# Shaping a nanobody against a SnoaL-like enzyme

A phenylalanine on one of the target's helices stands out in this site, because all three binding loops of the starting nanobody meet around its ring. Beside it lies a pocket lined largely with aromatic side chains. The target is a putative SnoaL-like aldol condensation-catalyzing enzyme from bacteria.

Target sequence: MKKAGFTFSFILLFAFNSFSQDQKAMLFSKDPQLAKNKKLVYDFWREVLEGGHLDLASKYLLPTYIQHNPNVPTGRQGFIDFFSKFAKPRVISATIKENLISIVAEGDLVVLSFKEEHPDPKAPGKKYTTTSFDMLRIENNKIAEHWDSALKE

Starting nanobody (VHH): QVQLQESGGGLVQAGGSLRLSCAASGSIGSRYGMGWYRQAPGKEREFVAGIIGTRITSYADSVKGRFTISRDNAKNTVYLQMNSLKPEDTAVYYCAVGRVVIKGFRPVLAEKPIYWGQGTQVTVSS

Modelled complex:
Amino acid sequence: MKKAGFTFSFILLFAFNSFSQDQKAMLFSKDPQLAKNKKLVYDFWREVLEGGHLDLASKYLLPTYIQHNPNVPTGRQGFIDFFSKFAKPRVISATIKENLISIVAEGDLVVLSFKEEHPDPKAPGKKYTTTSFDMLRIENNKIAEHWDSALKE
Amino acid sequence: QVQLQESGGGLVQAGGSLRLSCAASGSIGSRYGMGWYRQAPGKEREFVAGIIGTRITSYADSVKGRFTISRDNAKNTVYLQMNSLKPEDTAVYYCAVGRVVIKGFRPVLAEKPIYWGQGTQVTVSS
């Protein structure tokens, strides 16, 4: 109980706290197709979303991909047109720069979770943490559909 | 190099309104956003409102529903309409320019602005 309980707690805390530092481990799956699906989404995040390389959108998105975020148009061309107003191509990072907690895959779905920090409106000068999620459906080795929890802006 | 000049500050009774303006000395493209920050005496500067392009707006929770940010790209000017003012809105208000980054599927202003105005005082008396 003394050392075993303490060691178990440290291993669990280290494993959970290091997911954002060990992103390659998050891409592992015993199912090769699920590993491939996670990598597709992971590379889309690094290259297109964070990297701003919209010329690579056709590598990752089906032409008819369906968008459920109310602020982003459906369709690959709609995605490109919307983000071309803001995106600036940058050197692609080897890892996702956002605070990635996990990537999980099941069936044709991939889910990412991120830790976010925001100013606390009830405690000036302090921040609170929350979690955001993105779900993507894979079809024909490309992203076919995306969901998140965004509210209409 | 962009220079920012705020105007429209002043003294107003609680419940009143003010409109702040910020004129930029150079062209600011759509890849940059503009925002308003404020600093009360003895407190840290805090985000108030931001705008990317002319339509993508964000607000601090403390001002949501009372303040409206807008932008006139032809005039290189951003506005902050402040309604239902409260004494706790008293601060120096700063215009700022920031880079746009993509977070998830949303364009947002980067945390650190790249240009700041000199500030304009807003005082709300009870």
């Amino acid at each position: 109980m003394k050392k075993a309980g303490f060691t178990f707690s440290f291993i669990l805390l280290f494993a959970f706290n290091s997911f954002s530092q060990d992103q390659k481990a998050m891409l592992f799956s015993k199912d090769p197709q699920l590993a491939k699906n996670k990598k597709l989404v992971y590379d889309f995040w690094r290259e297109v979303l964070e990297g701003g390389h919209l010329d690579l959108a056709s590598k990752y998105l089906l032409p008819t991909y369906i968008q459920h975020n109310p602020n982003v148009p459906t369709g690959r061309q709609g995605f490109i047109d919307f983000f071309s107003k803001f995106a600036k191509p940058r050197v692609i990072s080897a890892t996702i720069k956002e605070n990635l907690i996990s990537i999980v895959a099941e069936g044709d779905l991939v889910v990412l979770s991120f830790k976010e920090e925001h100013p606390d409106p009830k405690a000036p000068g302090k921040k609170y943490t929350t979690t955001s999620f993105d779900m993507l459906r894979i079809e024909n080795n490309k992203i076919a559909e995306h969901w998140d929890s965004a509210l209409k802006e | 190099q962009v220079q920012l000049q705020e105007s429209g500050g002043g003294l107003v009774q609680a419940g009143g309104s003010l409109r702040l303006s910020c004129a930029a000395s150079g062209s600011i493209g759509s890849r940059y956003g503009m925002g308003w920050y404020r600093q009360a005496p003895g407190k840290e500067r805090e985000f108030v409102a931001g705008i990317i392009g002319t339509r993508i707006t964000s607000y601090a929770d403390s001002v949501k529903g009372r303040f409206t940010i807008s932008r006139d790209n032809a005039k290189n000017t951003v506005y902050l309409q402040m309604n239902s003012l409260k004494p706790e809105d008293t601060a120096v208000y700063y215009c700022a320019v920031g880079r746009v980054v993509i977070k998830g599927f949303r364009p947002v202003l980067a945390e650190k602005p790249i240009y700041w105005g000199q500030g304009t005082q807003v005082t709300v008396s009870s």

All structures and outcomes here are computed, and none has been measured. Residues are numbered sequentially along each chain, not by an antibody scheme.

That phenylalanine is target F86. In the starting model it touches binder R31 in CDR1, I52 and I56 in CDR2, and V100 and P107 in CDR3, while binder F105 reaches into the pocket. Each candidate applies its swaps to the current lead, the best design so far.

## Candidate 1

S30Y in CDR1, with G104H, F105N and P107F in CDR3, gives a large predicted loss. In the lead, binder S30 hydrogen-bonds to the backbone of target K85, the G104 backbone bonds to target E98, and P107 rests on target F82 and F86. Binder F105 sits among target F44, W45, L49, F79, F83 and H146.

The candidate cannot be placed reliably, so its contacts are unknown. A small, polar asparagine probably suits this greasy pocket poorly, though any of the swaps could contribute.

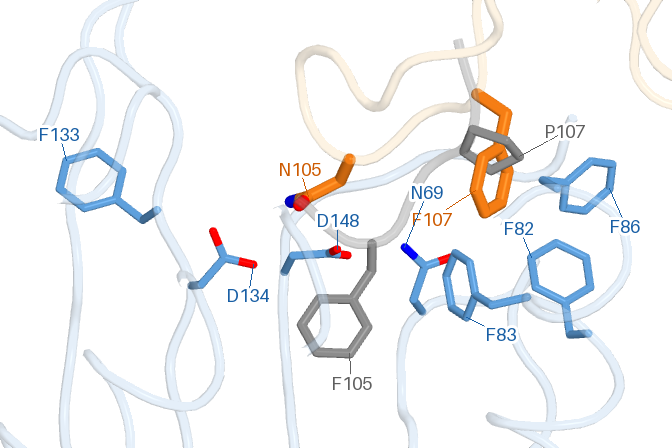
F105N and P107F laid onto the lead's pose near target F82, F83 and F86, with old side chains gray, new ones orange and target residues blue. In every panel, a dashed line is a polar contact in that particular model; only those that persist from model to model count as bonds in the text.

## Candidate 2

A large predicted loss follows the CDR3 swaps K103P and F105L. Binder K103 only grazes target E98 in the lead, and no dependable complex emerges for the candidate. Leucine offers the pocket less surface than phenylalanine, while proline may bend the loop that delivers it.

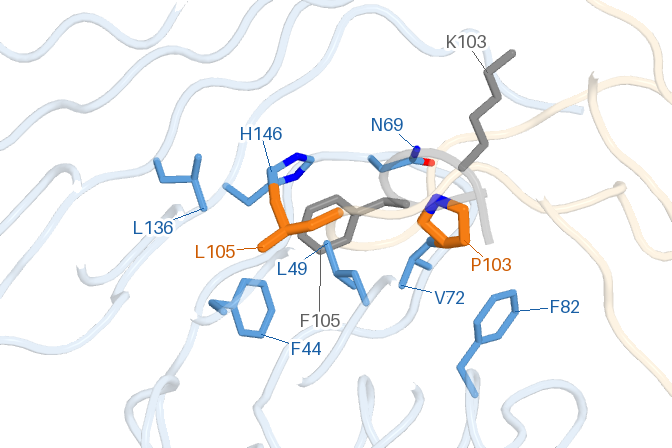
F105L and K103P, with target F44, L49, L136 and H146.

## Candidate 3

Combining I52M, I102F, K103D and F105L produces a large predicted loss. Binder I52 and I102 originally lean against target F86 and F83, respectively, but the new arrangement is unresolved. Besides shrinking the pocket residue, the swaps may put an aspartate uncomfortably near the acidic target E98.

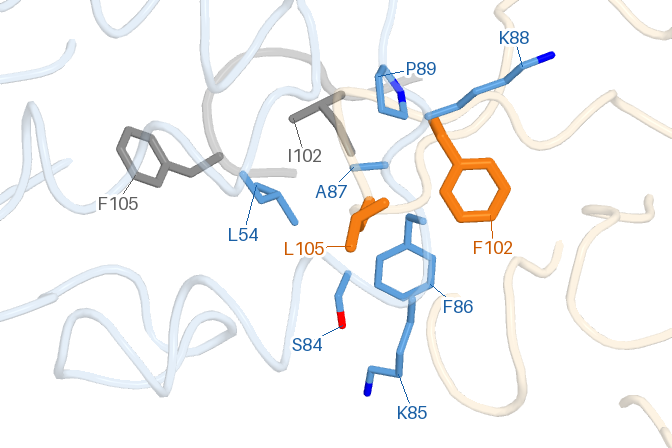
F105L and I102F laid onto the lead's pose, with target K85, F86, A87 and K88.

## Candidate 4

With S30F and V100K, the result is a large predicted loss. The lead's V100 touches target F86 and makes a backbone hydrogen bond to target R90. No trustworthy pose shows what replaces these contacts. Phenylalanine lacks the hydroxyl that serine can offer to target K85, and lysine brings positive charge toward an already basic patch. Keeping binder F105 is evidently not enough.

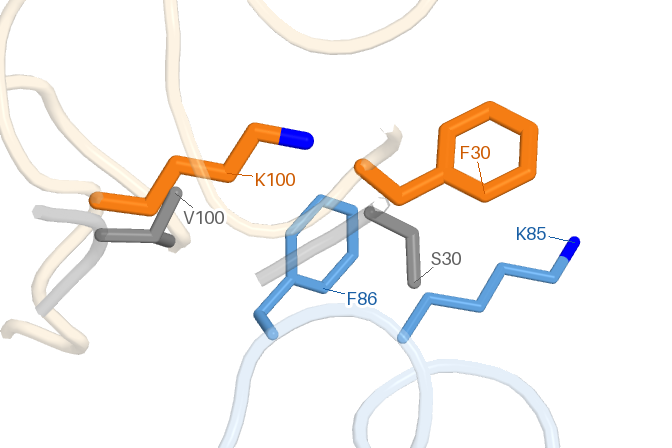
S30F and V100K beside target K85 and F86.

## Candidate 5

R31E and F105L together bring a predicted loss. Binder E31 lies against target K88, whereas the arginine lay against F86. Binder L105 still reaches target L49, F79, F83 and H146, but loses F44 and W45. This suggests that leucine underfills the pocket, although its effect cannot be separated from that of R31E.

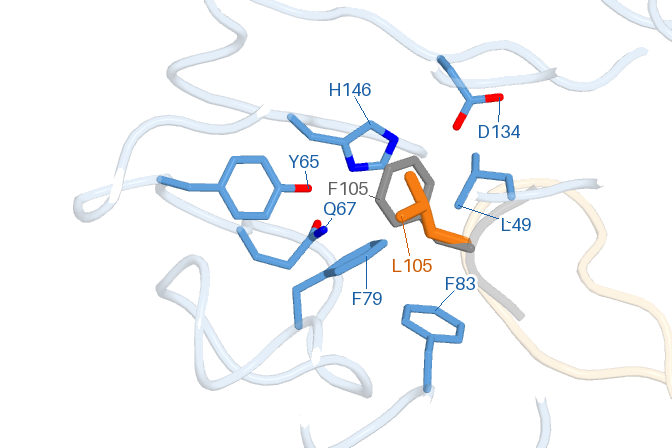
F105L among target L49, F79, F83 and H146.

## Candidate 6

The swaps S30G, I56P, I102L and R106P, spread over all three loops, end in a large predicted loss. The original residues contact target K85, F86, F83 and E153, in that order, and the candidate's placement is uncertain. Proline cannot reproduce the salt bridge from binder R106 to target E153, and the new glycine and prolines may also reshape the loops.

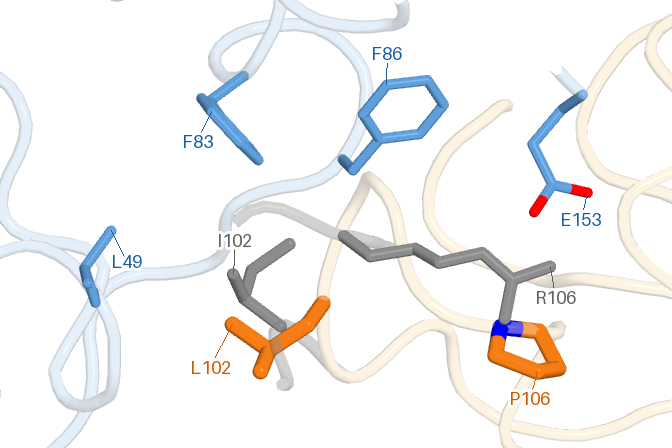
I102L and R106P laid onto the lead's pose, with target L49, F83, F86 and E153.

## Candidate 7

For R31E, V100M, F105W and P107V, the prediction is a loss. Binder E31 and M100 both stay against target F86, but position 100 gives up its backbone bond to target R90. Binder W105 keeps the pocket contacts, adds target Q67, V72 and L136, and hydrogen-bonds to target Y65. Binder V107 adds target F83 to F82 and F86.

Elsewhere, binder I56 gains target E153 and binder I102 gains target F86 and A87, while the R106 salt bridge disappears. The richer packing does not explain the loss, which may reflect the missing polar bonds or strain around the larger ring.

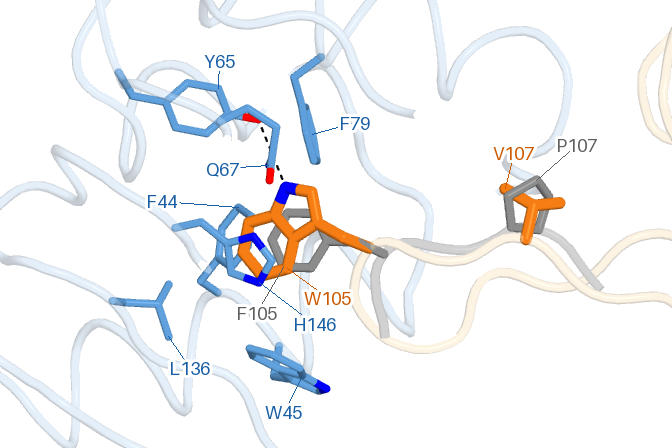
F105W and P107V, with target F44, W45, Y65 and Q67.

## Candidate 8

I56V, G104S, F105L and P107A add up to a large predicted loss. The model settles on no convincing placement. The swaps at 56, 105 and 107 all trim side chains that meet the target's aromatic rings, which plausibly loosens the fit. Serine may also disfavor a turn that glycine permits.

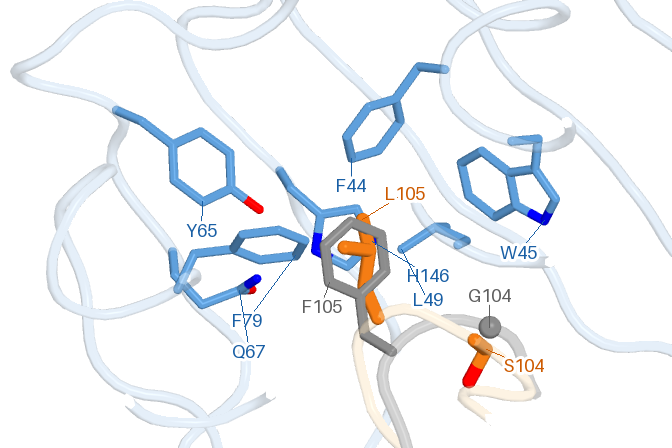
F105L and G104S, with target F44, W45, L49 and F79.

## Candidate 9

R55Y and S58R in CDR2, with V101I and P107V in CDR3, give a predicted gain. Binder R55 had no stable partner, whereas Y55 hydrogen-bonds to target K85. The branched V107 touches target F83 as well as F82 and F86. Neither R58 nor I101 holds a steady contact.

As in candidate 7, binder I56 gains target E153, binder I102 gains target F86 and A87, and R106 loses its salt bridge. The shared P107V may cause that rearrangement, but no single swap can be credited with the gain. All four carry forward in the current lead.

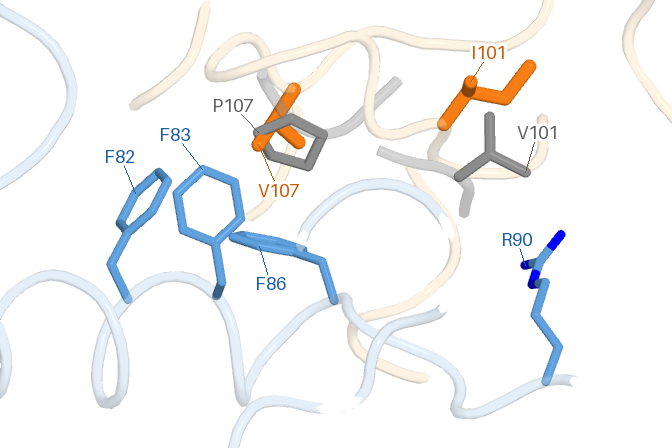
P107V and V101I, with target F82, F83, F86 and R90.

## Candidate 10

A large predicted gain follows G53L in CDR2 and I102P in CDR3. Where glycine made no lasting contact, binder L53 covers target F82, K85 and F86. Binder P102 keeps only target F86, giving up F83 and A87. Leucine plausibly fills a vacant hydrophobic space while proline steadies the loop, though neither is tested alone.

Binder I56 shifts from target E153 to N71, and binder Y59 now lies against E153 and forms a backbone hydrogen bond with it. Binder R31 and V107 lose their hold on target F86 and F83, respectively. This candidate becomes the current lead.

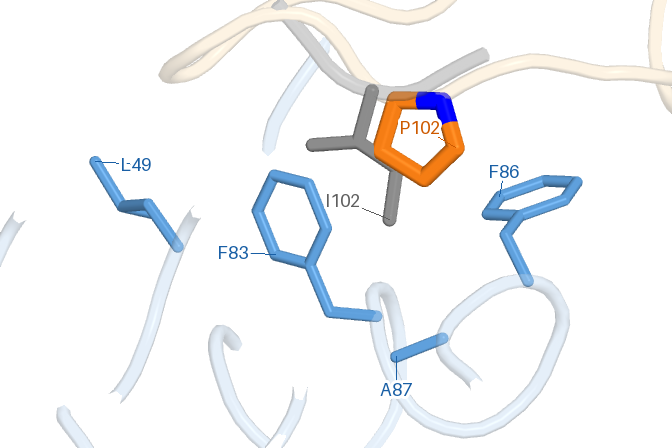
I102P beside target L49, F83, F86 and A87.

## Candidate 11

Combining R31L, L53E, Y55S and F105R produces a large predicted loss. In the lead, binder R31 only skims the target, Y55 now rests on target N71, and F105 remains in the pocket. The candidate has no reliable pose. Burying arginine's charge among hydrophobic residues is a likely cost, perhaps compounded by the loss of nonpolar surface in CDR2.

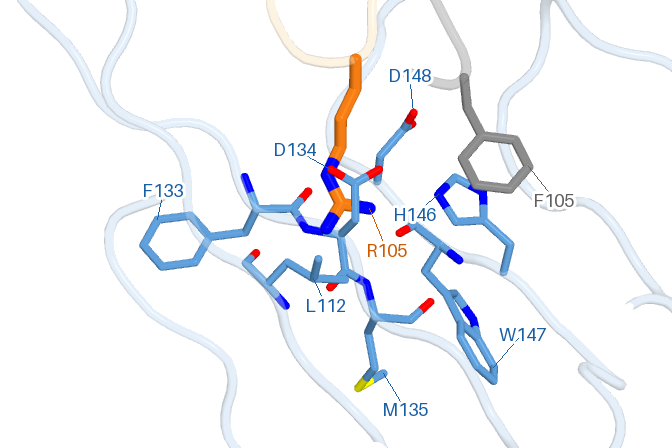
F105R laid onto the lead's pose, with target D134, H146 and D148.

## Candidate 12

L53I and R58H, both in CDR2, bring a predicted loss. Binder I53 retains target F86 but misses F82 and K85, and binder P102 slips off F86. Position 58 merely brushes target E153 with either side chain. The contacts therefore point toward shape at position 53: isoleucine is as large as leucine, but branches closer to the backbone.

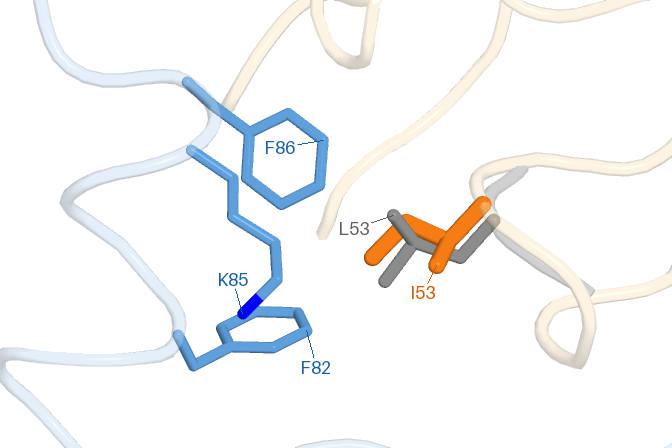
L53I against target F82, K85 and F86.

## Candidate 13

With R31Y, L53I, I56G and V107T, the result is a large predicted loss. Binder Y31 meets target K85 and F86, T107 keeps target F82 and F86, and P102 gains target F83.

CDR2, however, largely lets go. Binder I53 has no steady partner, G56 loses target N71 and F82, I52 leaves target F86, and Y59 leaves target E153. The added contacts apparently cannot make up for this retreat.

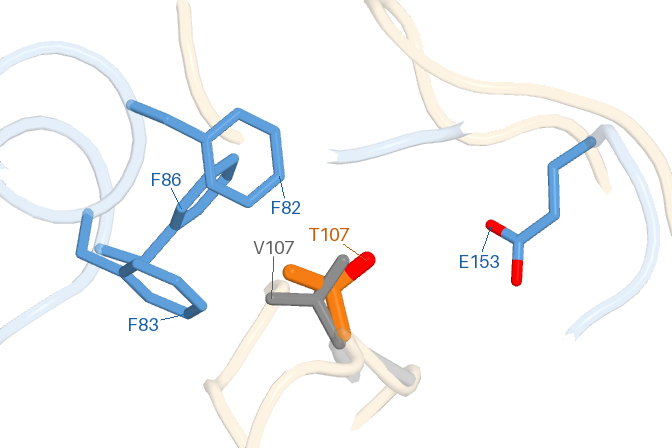
V107T, with target F82, F83, F86 and E153.

## Candidate 14

The swaps R58K, K103P, G104R and F105L end in a large predicted loss. The lead's R58 and K103 make only glancing contacts, while G104 sits close to target W45, L49, F83 and E98. The new contacts cannot be established, but arginine may crowd the pocket entrance. The other two CDR3 swaps already fared badly together in candidate 2.

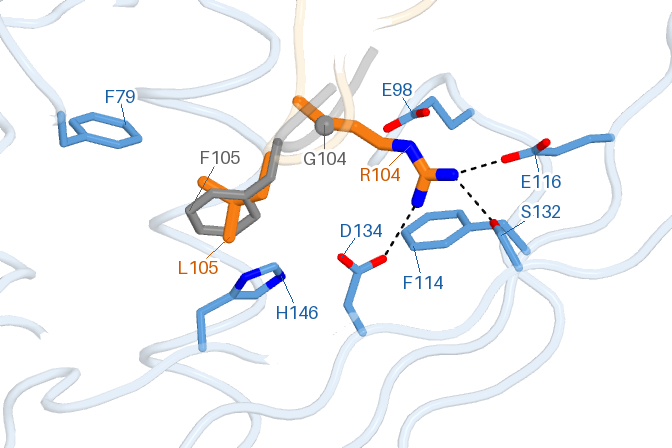
F105L and G104R, with target F79, E98, E116 and H146.

## Candidate 15

For L53M, V100M, F105N and V107I, the prediction is a large loss. Binder L53, V100 and V107 surround target F86 in the lead, and their replacements remain hydrophobic. The sharpest chemical change is asparagine at the pocket position, as in candidate 1. Without a credible pose, it remains only the leading suspect.

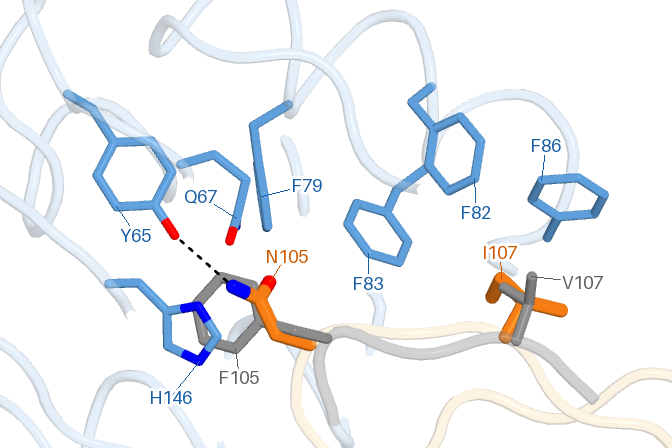
F105N and V107I, with target F79, F82, F83 and F86.

## Candidate 16

S30L in CDR1, with L53E, Y55R and Y59N in CDR2, yields a predicted loss. Binder L30 loses the hydrogen bond to target K85, N59 loses target E153, and R55 trades target N71 for a position near the like charge of target K152.

Binder E53 still touches target F82 and F86 and forms a salt bridge with K85, so this position can accommodate a charge. Binder R31, P102 and framework D61 gain target K85, F83 and P121, respectively, but these additions seem too little to compensate.

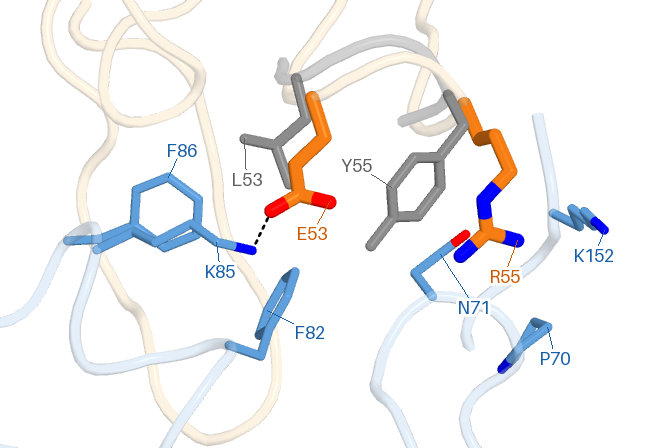
L53E and Y55R, with target N71, F82, K85, F86 and K152.

## The resulting design

Candidate 10 is the best overall, with a confidently modelled interface and a large predicted gain over the start. It carries G53L, R55Y, S58R, V101I, I102P and P107V.

Final sequence: QVQLQESGGGLVQAGGSLRLSCAASGSIGSRYGMGWYRQAPGKEREFVAGIILTYITRYADSVKGRFTISRDNAKNTVYLQMNSLKPEDTAVYYCAVGRVIPKGFRVVLAEKPIYWGQGTQVTVSS

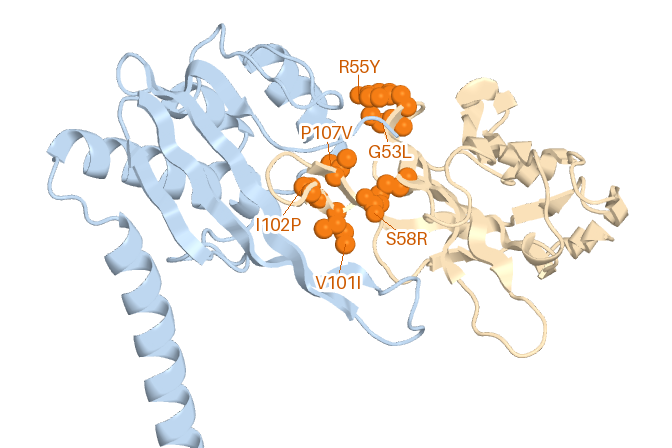
The whole final complex, with the target pale blue, the binder pale orange and side chains that differ from the start as orange spheres.

## What this target wants from a binder

The predictions favor phenylalanine at binder position 105, seated among target F44, W45, L49, F79, L136 and H146. Every candidate with leucine, asparagine, arginine or tryptophan there loses ground, although each also carries other swaps.

They also favor a hydrophobic collar around target F86, made of binder I52, L53, V100, P102 and V107. Leucine at 53 extends this cover to target F82 and K85, while binder Y55 and I56 rest on target N71. Polar contacts complete the modelled edge: binder S30 bonds to the backbone of target K85, Y59 engages target E153, and R106 and E111 form salt bridges with target E116 and K127, respectively.

The same predictions argue against small or charged residues in the pocket, isoleucine at 53, and positive charge at 100 or near target K152. They favor keeping serine at 30 and glycine at 104, and preserving the CDR2 side chains that hold that loop against the target.